Minibinder variants against the transcriptional regulator WhiB

The target was WhiB from Propionibacteriales, a member of a family of small iron-sulfur transcriptional regulators in actinobacteria. The sequence used may represent just one domain of the protein.

Target sequence: MSNLPCRDEPDLFFAESPRLLEQAQGLCAACPVRDLCLAGALERREPHGVWGGKILVGGQVVEHKRGRGRPRKTDVA

The site spanned both helices and loops of the target. Its helices supplied nonpolar residues such as Phe13, Phe14 and Leu36, along with the charged Arg7, Asp11, Glu43 and Arg44. Its loops supplied the N-terminal Met1 and Leu4, Val33, and a stretch from Glu46 to Trp51. The binder was a helical minibinder of 86 residues, which faced this surface with its second helix, the loop leading into it, and scattered residues elsewhere.

Starting binder sequence: NNLNYLYRKYRKMFFQNLGAMAAYYAQGGSAEAIKAMLREDVKEYSRKELLEMKIVVEERLKEAKSEADKEVYRLMIEVLNERLNQ

The two are predicted to dock like this:
Amino acid sequence: MSNLPCRDEPDLFFAESPRLLEQAQGLCAACPVRDLCLAGALERREPHGVWGGKILVGGQVVEHKRGRGRPRKTDVA
Amino acid sequence: NNLNYLYRKYRKMFFQNLGAMAAYYAQGGSAEAIKAMLREDVKEYSRKELLEMKIVVEERLKEAKSEADKEVYRLMIEVLNERLNQ
Repeated sequence: MSNLPCRDEPDLFFAESPRLLEQAQGLCAACPVRDLCLAGALERREPHGVWGGKILVGGQVVEHKRGRGRPRKTDVA
Repeated sequence: NNLNYLYRKYRKMFFQNLGAMAAYYAQGGSAEAIKAMLREDVKEYSRKELLEMKIVVEERLKEAKSEADKEVYRLMIEVLNERLNQ
């Protein structure tokens, strides 16, 4: 498997929208190097984006920012 | 700061790919397959863009901690140099 899913739609993986980030997370589900990609991103402290199926903010995984009926105060930013 | 600007400019297009390529390499993926993907990634870029990418990759290589990251950054520099010498 030489085709990495992030190569097809790179804009999704750095999007600001939680919906678009969720789409990127779904693409990572099929990635054969998903877990190693995440480990590398954490080591490098990637400041944002989807890496290995996880959303990173400030070098840390953020797991649930969507699908809620009552968003936090940052949802309008 | 030009380095921060260049990092942001190119982070989507190839640093995400370089992260996945390093993971691919670490689990036994071939350097030749990585170079083929990198050649495809840079084939339509201008000389200016290639030079800008090289600046960023060289700085990231200095900071890289894993051998897989280092190898992929070295391979990217090789590919960029191939284009710049054409």

No binding was measured, and every structure and outcome described here came from computation. Each variant made a single change to the binder and was compared with the running best, which at first was the starting design.

The first variant, Gln27Leu in the binder's second helix, was predicted to be harmless. Glutamine had rested against the target's Val33 and Leu36, and leucine met the same residues, while the binder's Tyr24 picked up a contact with the target's Met1. Leucine might seem the natural partner for such a nonpolar patch, but the hydrocarbon part of glutamine apparently served as well. The change was not carried forward.

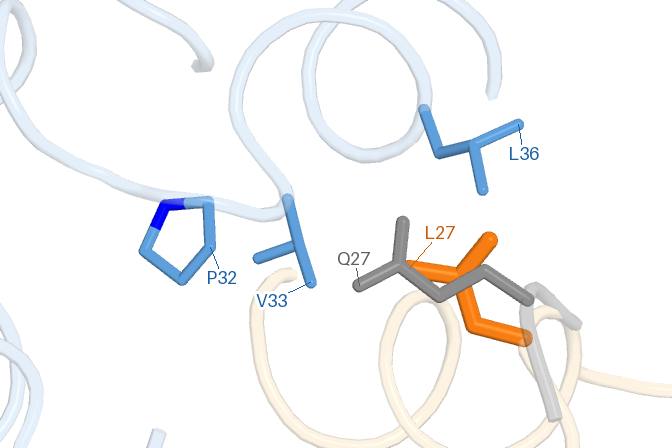
Gln27Leu beside the target's Pro32, Val33 and Leu36, with the old side chain in gray, the new one in orange and target residues in blue. Throughout, dashed lines are the polar contacts of just the one model drawn; the text follows the consensus of the predictions, so the two can differ.

Ala23Leu, one turn earlier in the same helix, brought a large predicted loss. The methyl group of alanine had sat against the target's Val33, Leu36 and Cys37. With leucine there, the binder could no longer be placed on the target with any confidence. The likely reason was that the helix lay too close to the target at this point to admit a longer side chain.

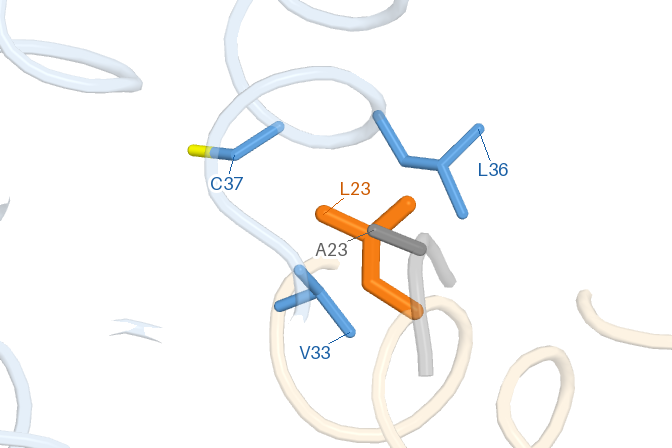
Ala23Leu with the target's Val33, Leu36 and Cys37.

Ala23Val was predicted to be very harmful as well, and again no reliable model of the complex emerged. Valine is smaller than leucine, but it branches right beside the backbone and is less comfortable in a helix than alanine. Even this modest addition of bulk seemed too much for the space by the target's Val33, Leu36 and Cys37. Alanine stayed.

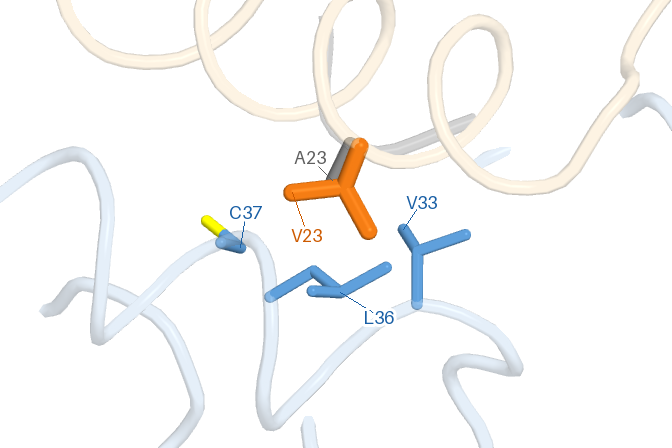
Ala23Val laid onto the earlier design's pose, with the target's Val33, Leu36 and Cys37.

Arg11Leu, in the loop between the binder's first two helices, gave a predicted gain. Arginine had lain against the target's Phe14 and His48 without forming a salt bridge. Leucine kept those contacts and added the target's Pro47 and Trp51. Elsewhere, the binder's Tyr7, Arg8 and Tyr24 settled against the target's Glu46, Pro47 and Met1, respectively. A surface built of rings probably suited a nonpolar side chain better than one carrying a charge. This variant became the running best.

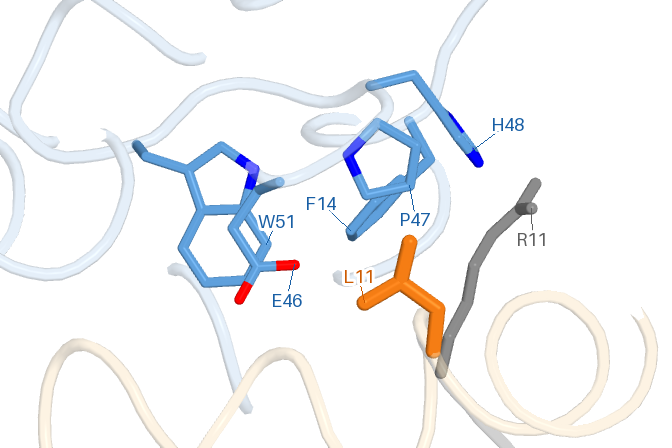
Arg11Leu with the target's Phe14, Glu46, Pro47, His48 and Trp51.

At the next position in the loop, Lys12Leu produced a large predicted loss. Lysine had lain along the target's Pro10, Asp11 and Phe14 and formed a salt bridge with that aspartate. The leucine variant yielded no trustworthy binding arrangement, so its contacts could not be read. Lysine plausibly did two jobs, covering the rings with its hydrocarbon chain and pairing with the acid at its tip, and leucine could have done only the first. Lysine was retained.

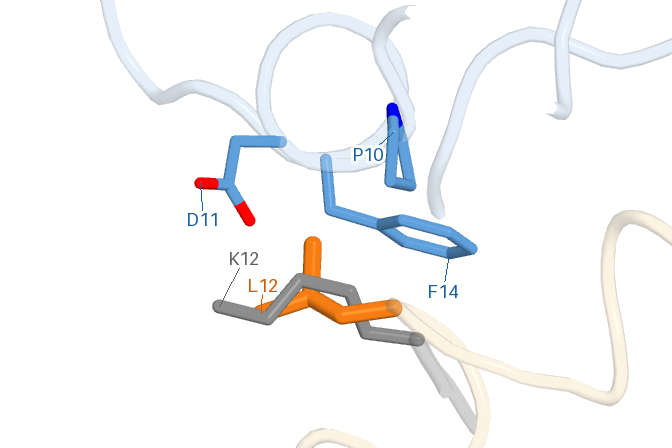
Lys12Leu with the target's Pro10, Asp11 and Phe14.

Ala23Gly was predicted to be helpful. Where alanine had pressed on the target's Val33, Leu36 and Cys37, glycine only grazed Val33 and Leu36. Glycine usually costs a helix some stability, and no new contact accounted for the gain. Taken with the leucine and valine results, it suggested that even a methyl group slightly crowded this spot. Gly23 joined Leu11 in the running best.

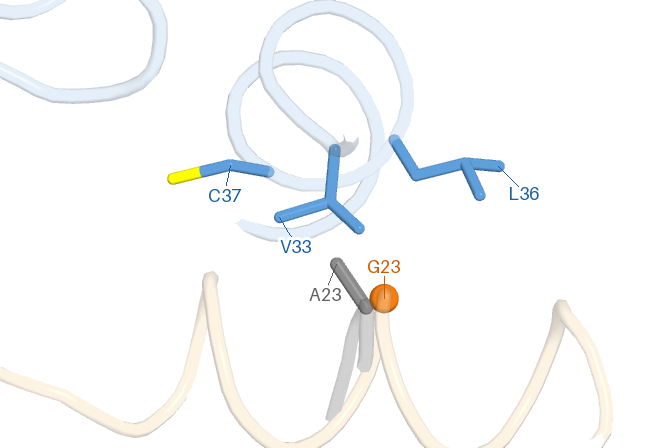
Ala23Gly with the target's Val33, Leu36 and Cys37.

Leu11Val made no appreciable predicted difference. Valine reached only the target's Phe14, giving up Pro47, His48 and Trp51. The binder's Tyr7, Arg8 and Gln16 also lost nonpolar contacts, while its Arg60 gained a salt bridge with the target's Glu46. That bridge may have compensated, or being nonpolar beside Phe14 may have mattered more than the breadth of leucine's reach. Leucine remained in place.

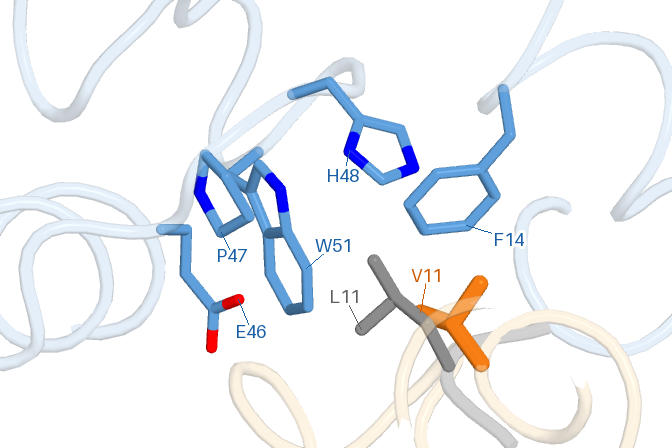
Leu11Val with the target's Phe14, Glu46, Pro47, His48 and Trp51.

A large predicted loss followed from Asn17Lys, in the binder's second helix. Asparagine had touched the target's Arg7 and hydrogen-bonded to it. Lysine kept the touch but not the bond, and it put a positive charge beside a positive residue, which was a plausible cause of the loss. The binder's Leu18 also left the target's Arg44. The binder's Gln16 gained contact with the target's Trp51 and a hydrogen bond to the Val50 backbone, but these did not rescue the variant, and it was dropped.

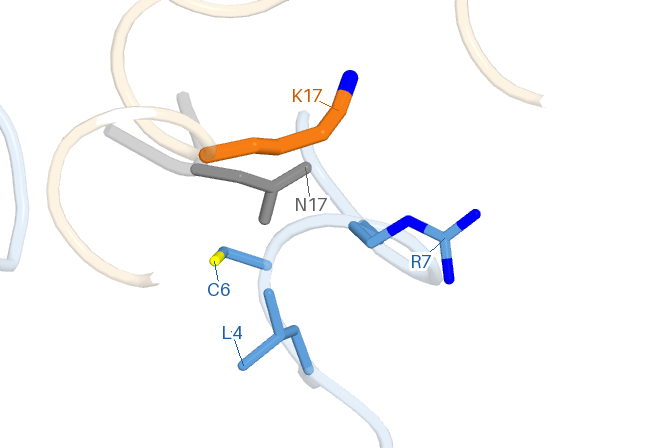
Asn17Lys with the target's Leu4, Cys6 and Arg7.

Leu11Glu was predicted to be harmful. Glutamate stayed against the target's Phe14 and His48 and even hydrogen-bonded to the histidine, but it lost Pro47 and Trp51. The binder's Tyr7 and Arg8 also gave up their nonpolar contacts with the target's Glu46 and Pro47. The new hydrogen bond probably could not repay the cost of drawing a carboxylate out of water onto a largely nonpolar surface. The running best was unchanged.

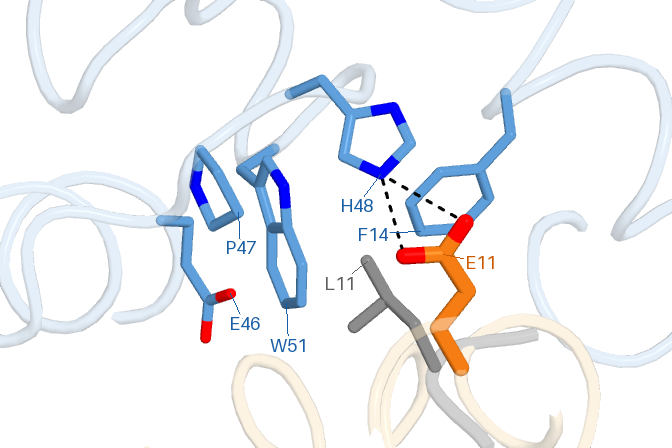
Leu11Glu with the target's Phe14, Glu46, Pro47, His48 and Trp51.

Gly19Phe, in the second helix, led to a large predicted loss. Glycine had made only glancing contact with the target's Cys37, Arg44 and Trp51. The phenyl ring lay against Arg44 and Trp51, ordinarily good partners for an aromatic group, and the binder's Gln16 again reached the target's Val50 backbone and Trp51. However, the binder's Leu11, Leu18 and Ala20 parted from the target's His48, Arg44 and Leu4, respectively. The ring appeared to have wedged the helix out of its seat, and glycine was kept.

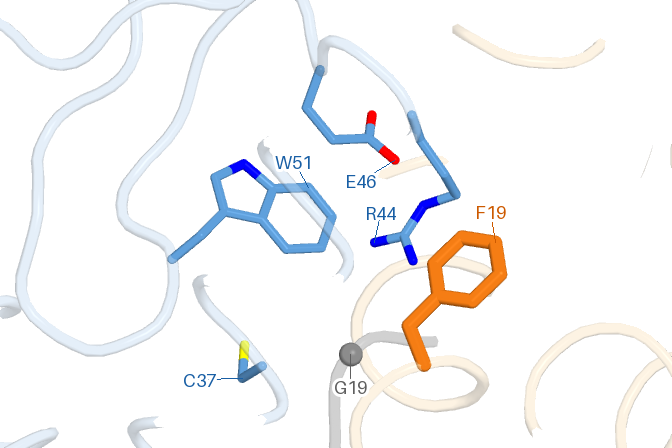
Gly19Phe with the target's Cys37, Arg44, Glu46 and Trp51.

For Leu11Lys, the prediction was a large loss. Lysine touched only the target's Phe14, and the binder's Arg8 came away from the target's Pro47. Valine had been equally limited in reach at no predicted cost, so the missing contacts alone did not explain this result. Charge was the more consistent explanation, since arginine, glutamate and lysine all fared worse than leucine while valine matched it. The variant was set aside.

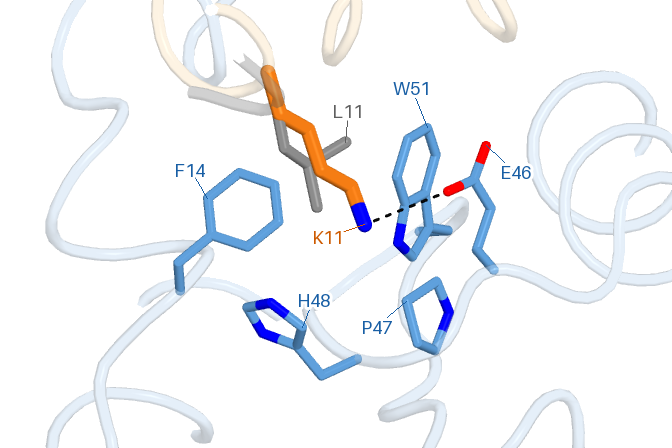
Leu11Lys with the target's Phe14, Glu46, Pro47, His48 and Trp51.

Gln16His, early in the second helix, delivered a large predicted gain. In the running best, glutamine had rested only on the target's Phe14. Histidine nestled among the target's Cys6, Phe13, Phe14 and Trp51 and hydrogen-bonded to the backbone of Val50. The binder's Met13 gained the target's Pro10, while its Leu11 lost the target's His48 and its Asn17 eased away from the target's Arg7. Glutamine had made the same contacts as histidine in the starting design, but they came and went between variants. A flat, less flexible ring probably held that position more firmly among the aromatics while still offering a polar nitrogen. His16 was carried into the new running best.

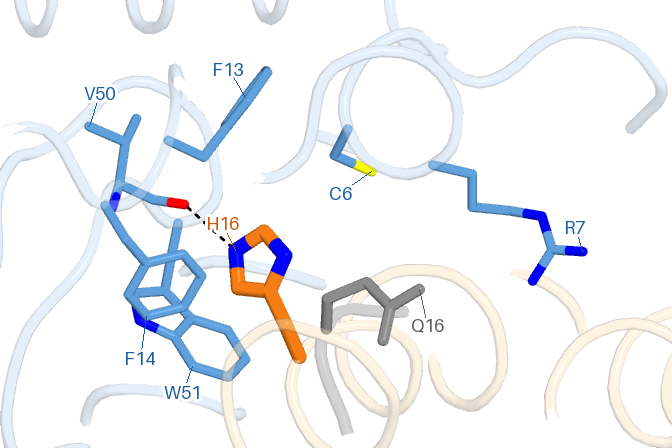
Gln16His with the target's Cys6, Arg7, Phe13, Phe14, Val50 and Trp51.

His16Leu was predicted to be strongly harmful. Leucine met the same target residues, Cys6, Phe13, Phe14 and Trp51, but its side chain could not hydrogen-bond to the Val50 backbone. The binder's Met13 lost the target's Pro10, and its Asn17 returned to the target's Arg7. Filling the pocket was evidently not enough, perhaps because leucine covered a polar backbone group without giving it a partner. Histidine was retained.

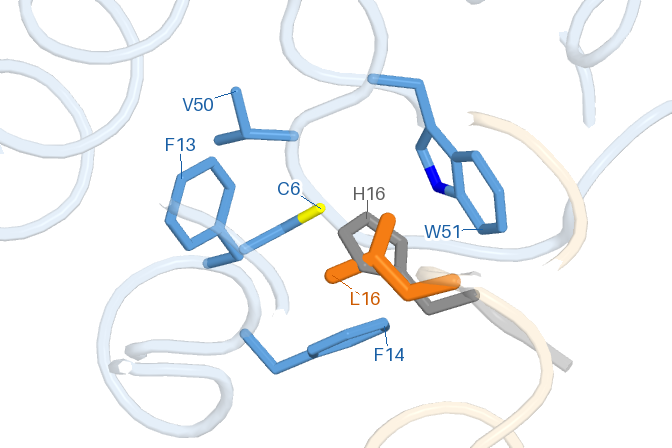
His16Leu with the target's Cys6, Phe13, Phe14, Val50 and Trp51.

Tyr24Phe, farther along the helix, left the prediction essentially unchanged. Both rings lay against the target's Met1, so the tyrosine hydroxyl seemed to contribute little. The running best kept its tyrosine.

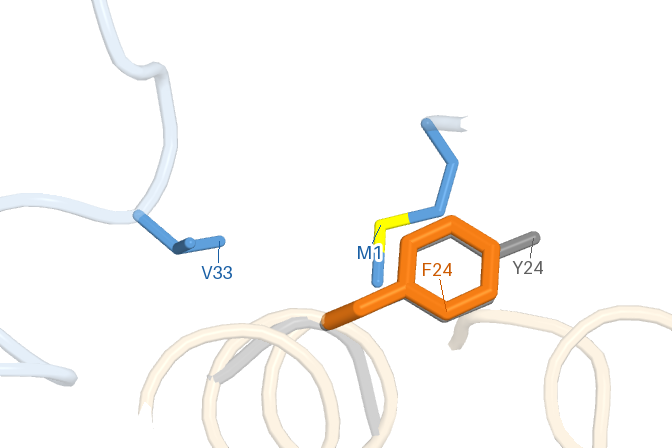
Tyr24Phe with the target's Met1 and Val33.

Met37Gln, in the binder's third helix, was also predicted to be harmless. Methionine had touched the target's Met1 and Arg7, and its backbone had hydrogen-bonded to that arginine. Glutamine kept only the touch on Arg7, suggesting that the other interactions were dispensable. With no advantage, it was not adopted.

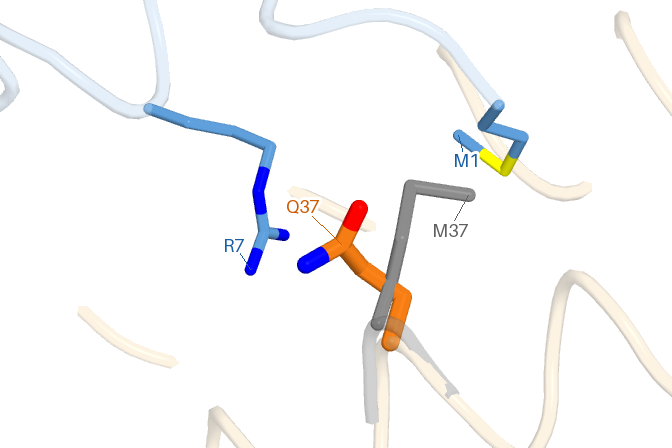
Met37Gln with the target's Met1 and Arg7.

With His16Tyr came a predicted loss. Tyrosine kept the target's Cys6 and Phe14 but left Phe13, Trp51 and the Val50 backbone, lying instead against Arg7 and Pro10 and hydrogen-bonding to the arginine. The binder's Met13 lost its contact with the target's Pro10. The longer ring probably did not fit where histidine had, and its alternative contacts only partly made up for that. His16 stayed.

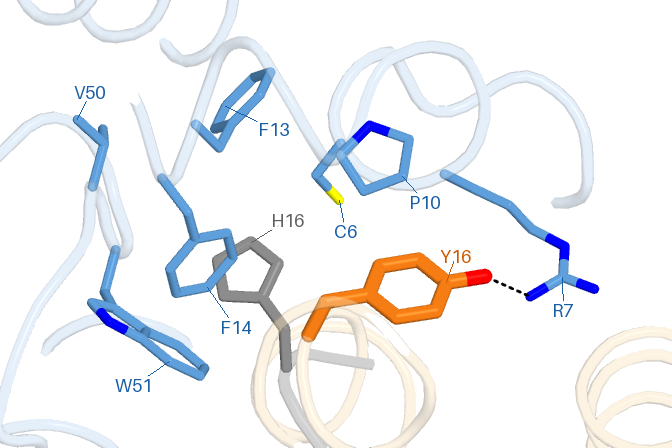
His16Tyr with the target's Cys6, Arg7, Pro10, Phe13, Phe14, Val50 and Trp51.

Asn17Tyr came out neutral in the prediction. Asparagine by now only brushed the target's Arg7, whereas tyrosine lay against both Arg7 and Leu4. The binder's His16 traded the target's Cys6 for Arg7 and Pro10, with a hydrogen bond to the Arg7 backbone, and the binder's Lys12 and Met13 lost close contact with the target's Asp11 and Pro10, respectively. The additions and losses may have cancelled. That so large a residue was tolerated supported charge, rather than size, as the trouble with lysine here. The change was not kept.

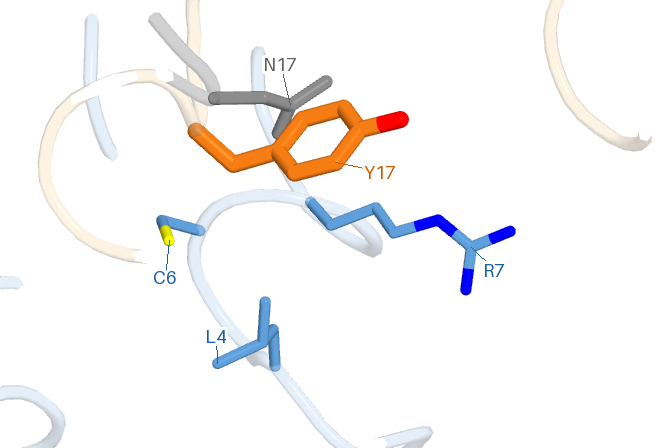
Asn17Tyr with the target's Leu4, Cys6 and Arg7.

The best design overall combined Arg11Leu, Ala23Gly and Gln16His. It showed a large predicted gain over the starting design, and its interface was modelled with confidence.

Final binder sequence: NNLNYLYRKYLKMFFHNLGAMAGYYAQGGSAEAIKAMLREDVKEYSRKELLEMKIVVEERLKEAKSEADKEVYRLMIEVLNERLNQ

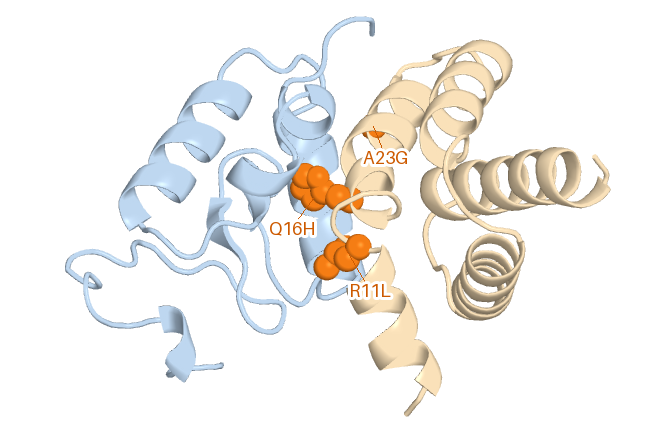
The whole final complex, with the target in pale blue, the binder in pale orange and the side chains that differ from the start as orange spheres.

The predictions favored a binder built around the target's aromatic patch of Phe13, Phe14 and Trp51. At binder position 16 they favored histidine, a compact ring able to sit in that patch and hydrogen-bond to the target's Val50 backbone, over glutamine, leucine or tyrosine. Position 11 did best with leucine or valine beside the target's Phe14, and worse with either charge. Its neighbor at position 12 did far better as lysine, paired with the target's Asp11, than as leucine.

Along the second helix, the predictions favored glycine at binder positions 19 and 23, where the added bulk that was tried was costly, and disfavored lysine at position 17 beside the target's Arg7. Positions 24, 27 and 37 accepted the substitutions tried without benefit, as did position 17 with tyrosine. The final model also paired the binder's Asp41 with the target's Arg7, its Asp69 with the target's Arg44, and its Tyr7 with the target's Glu46, but these positions were never varied and their worth remained untested.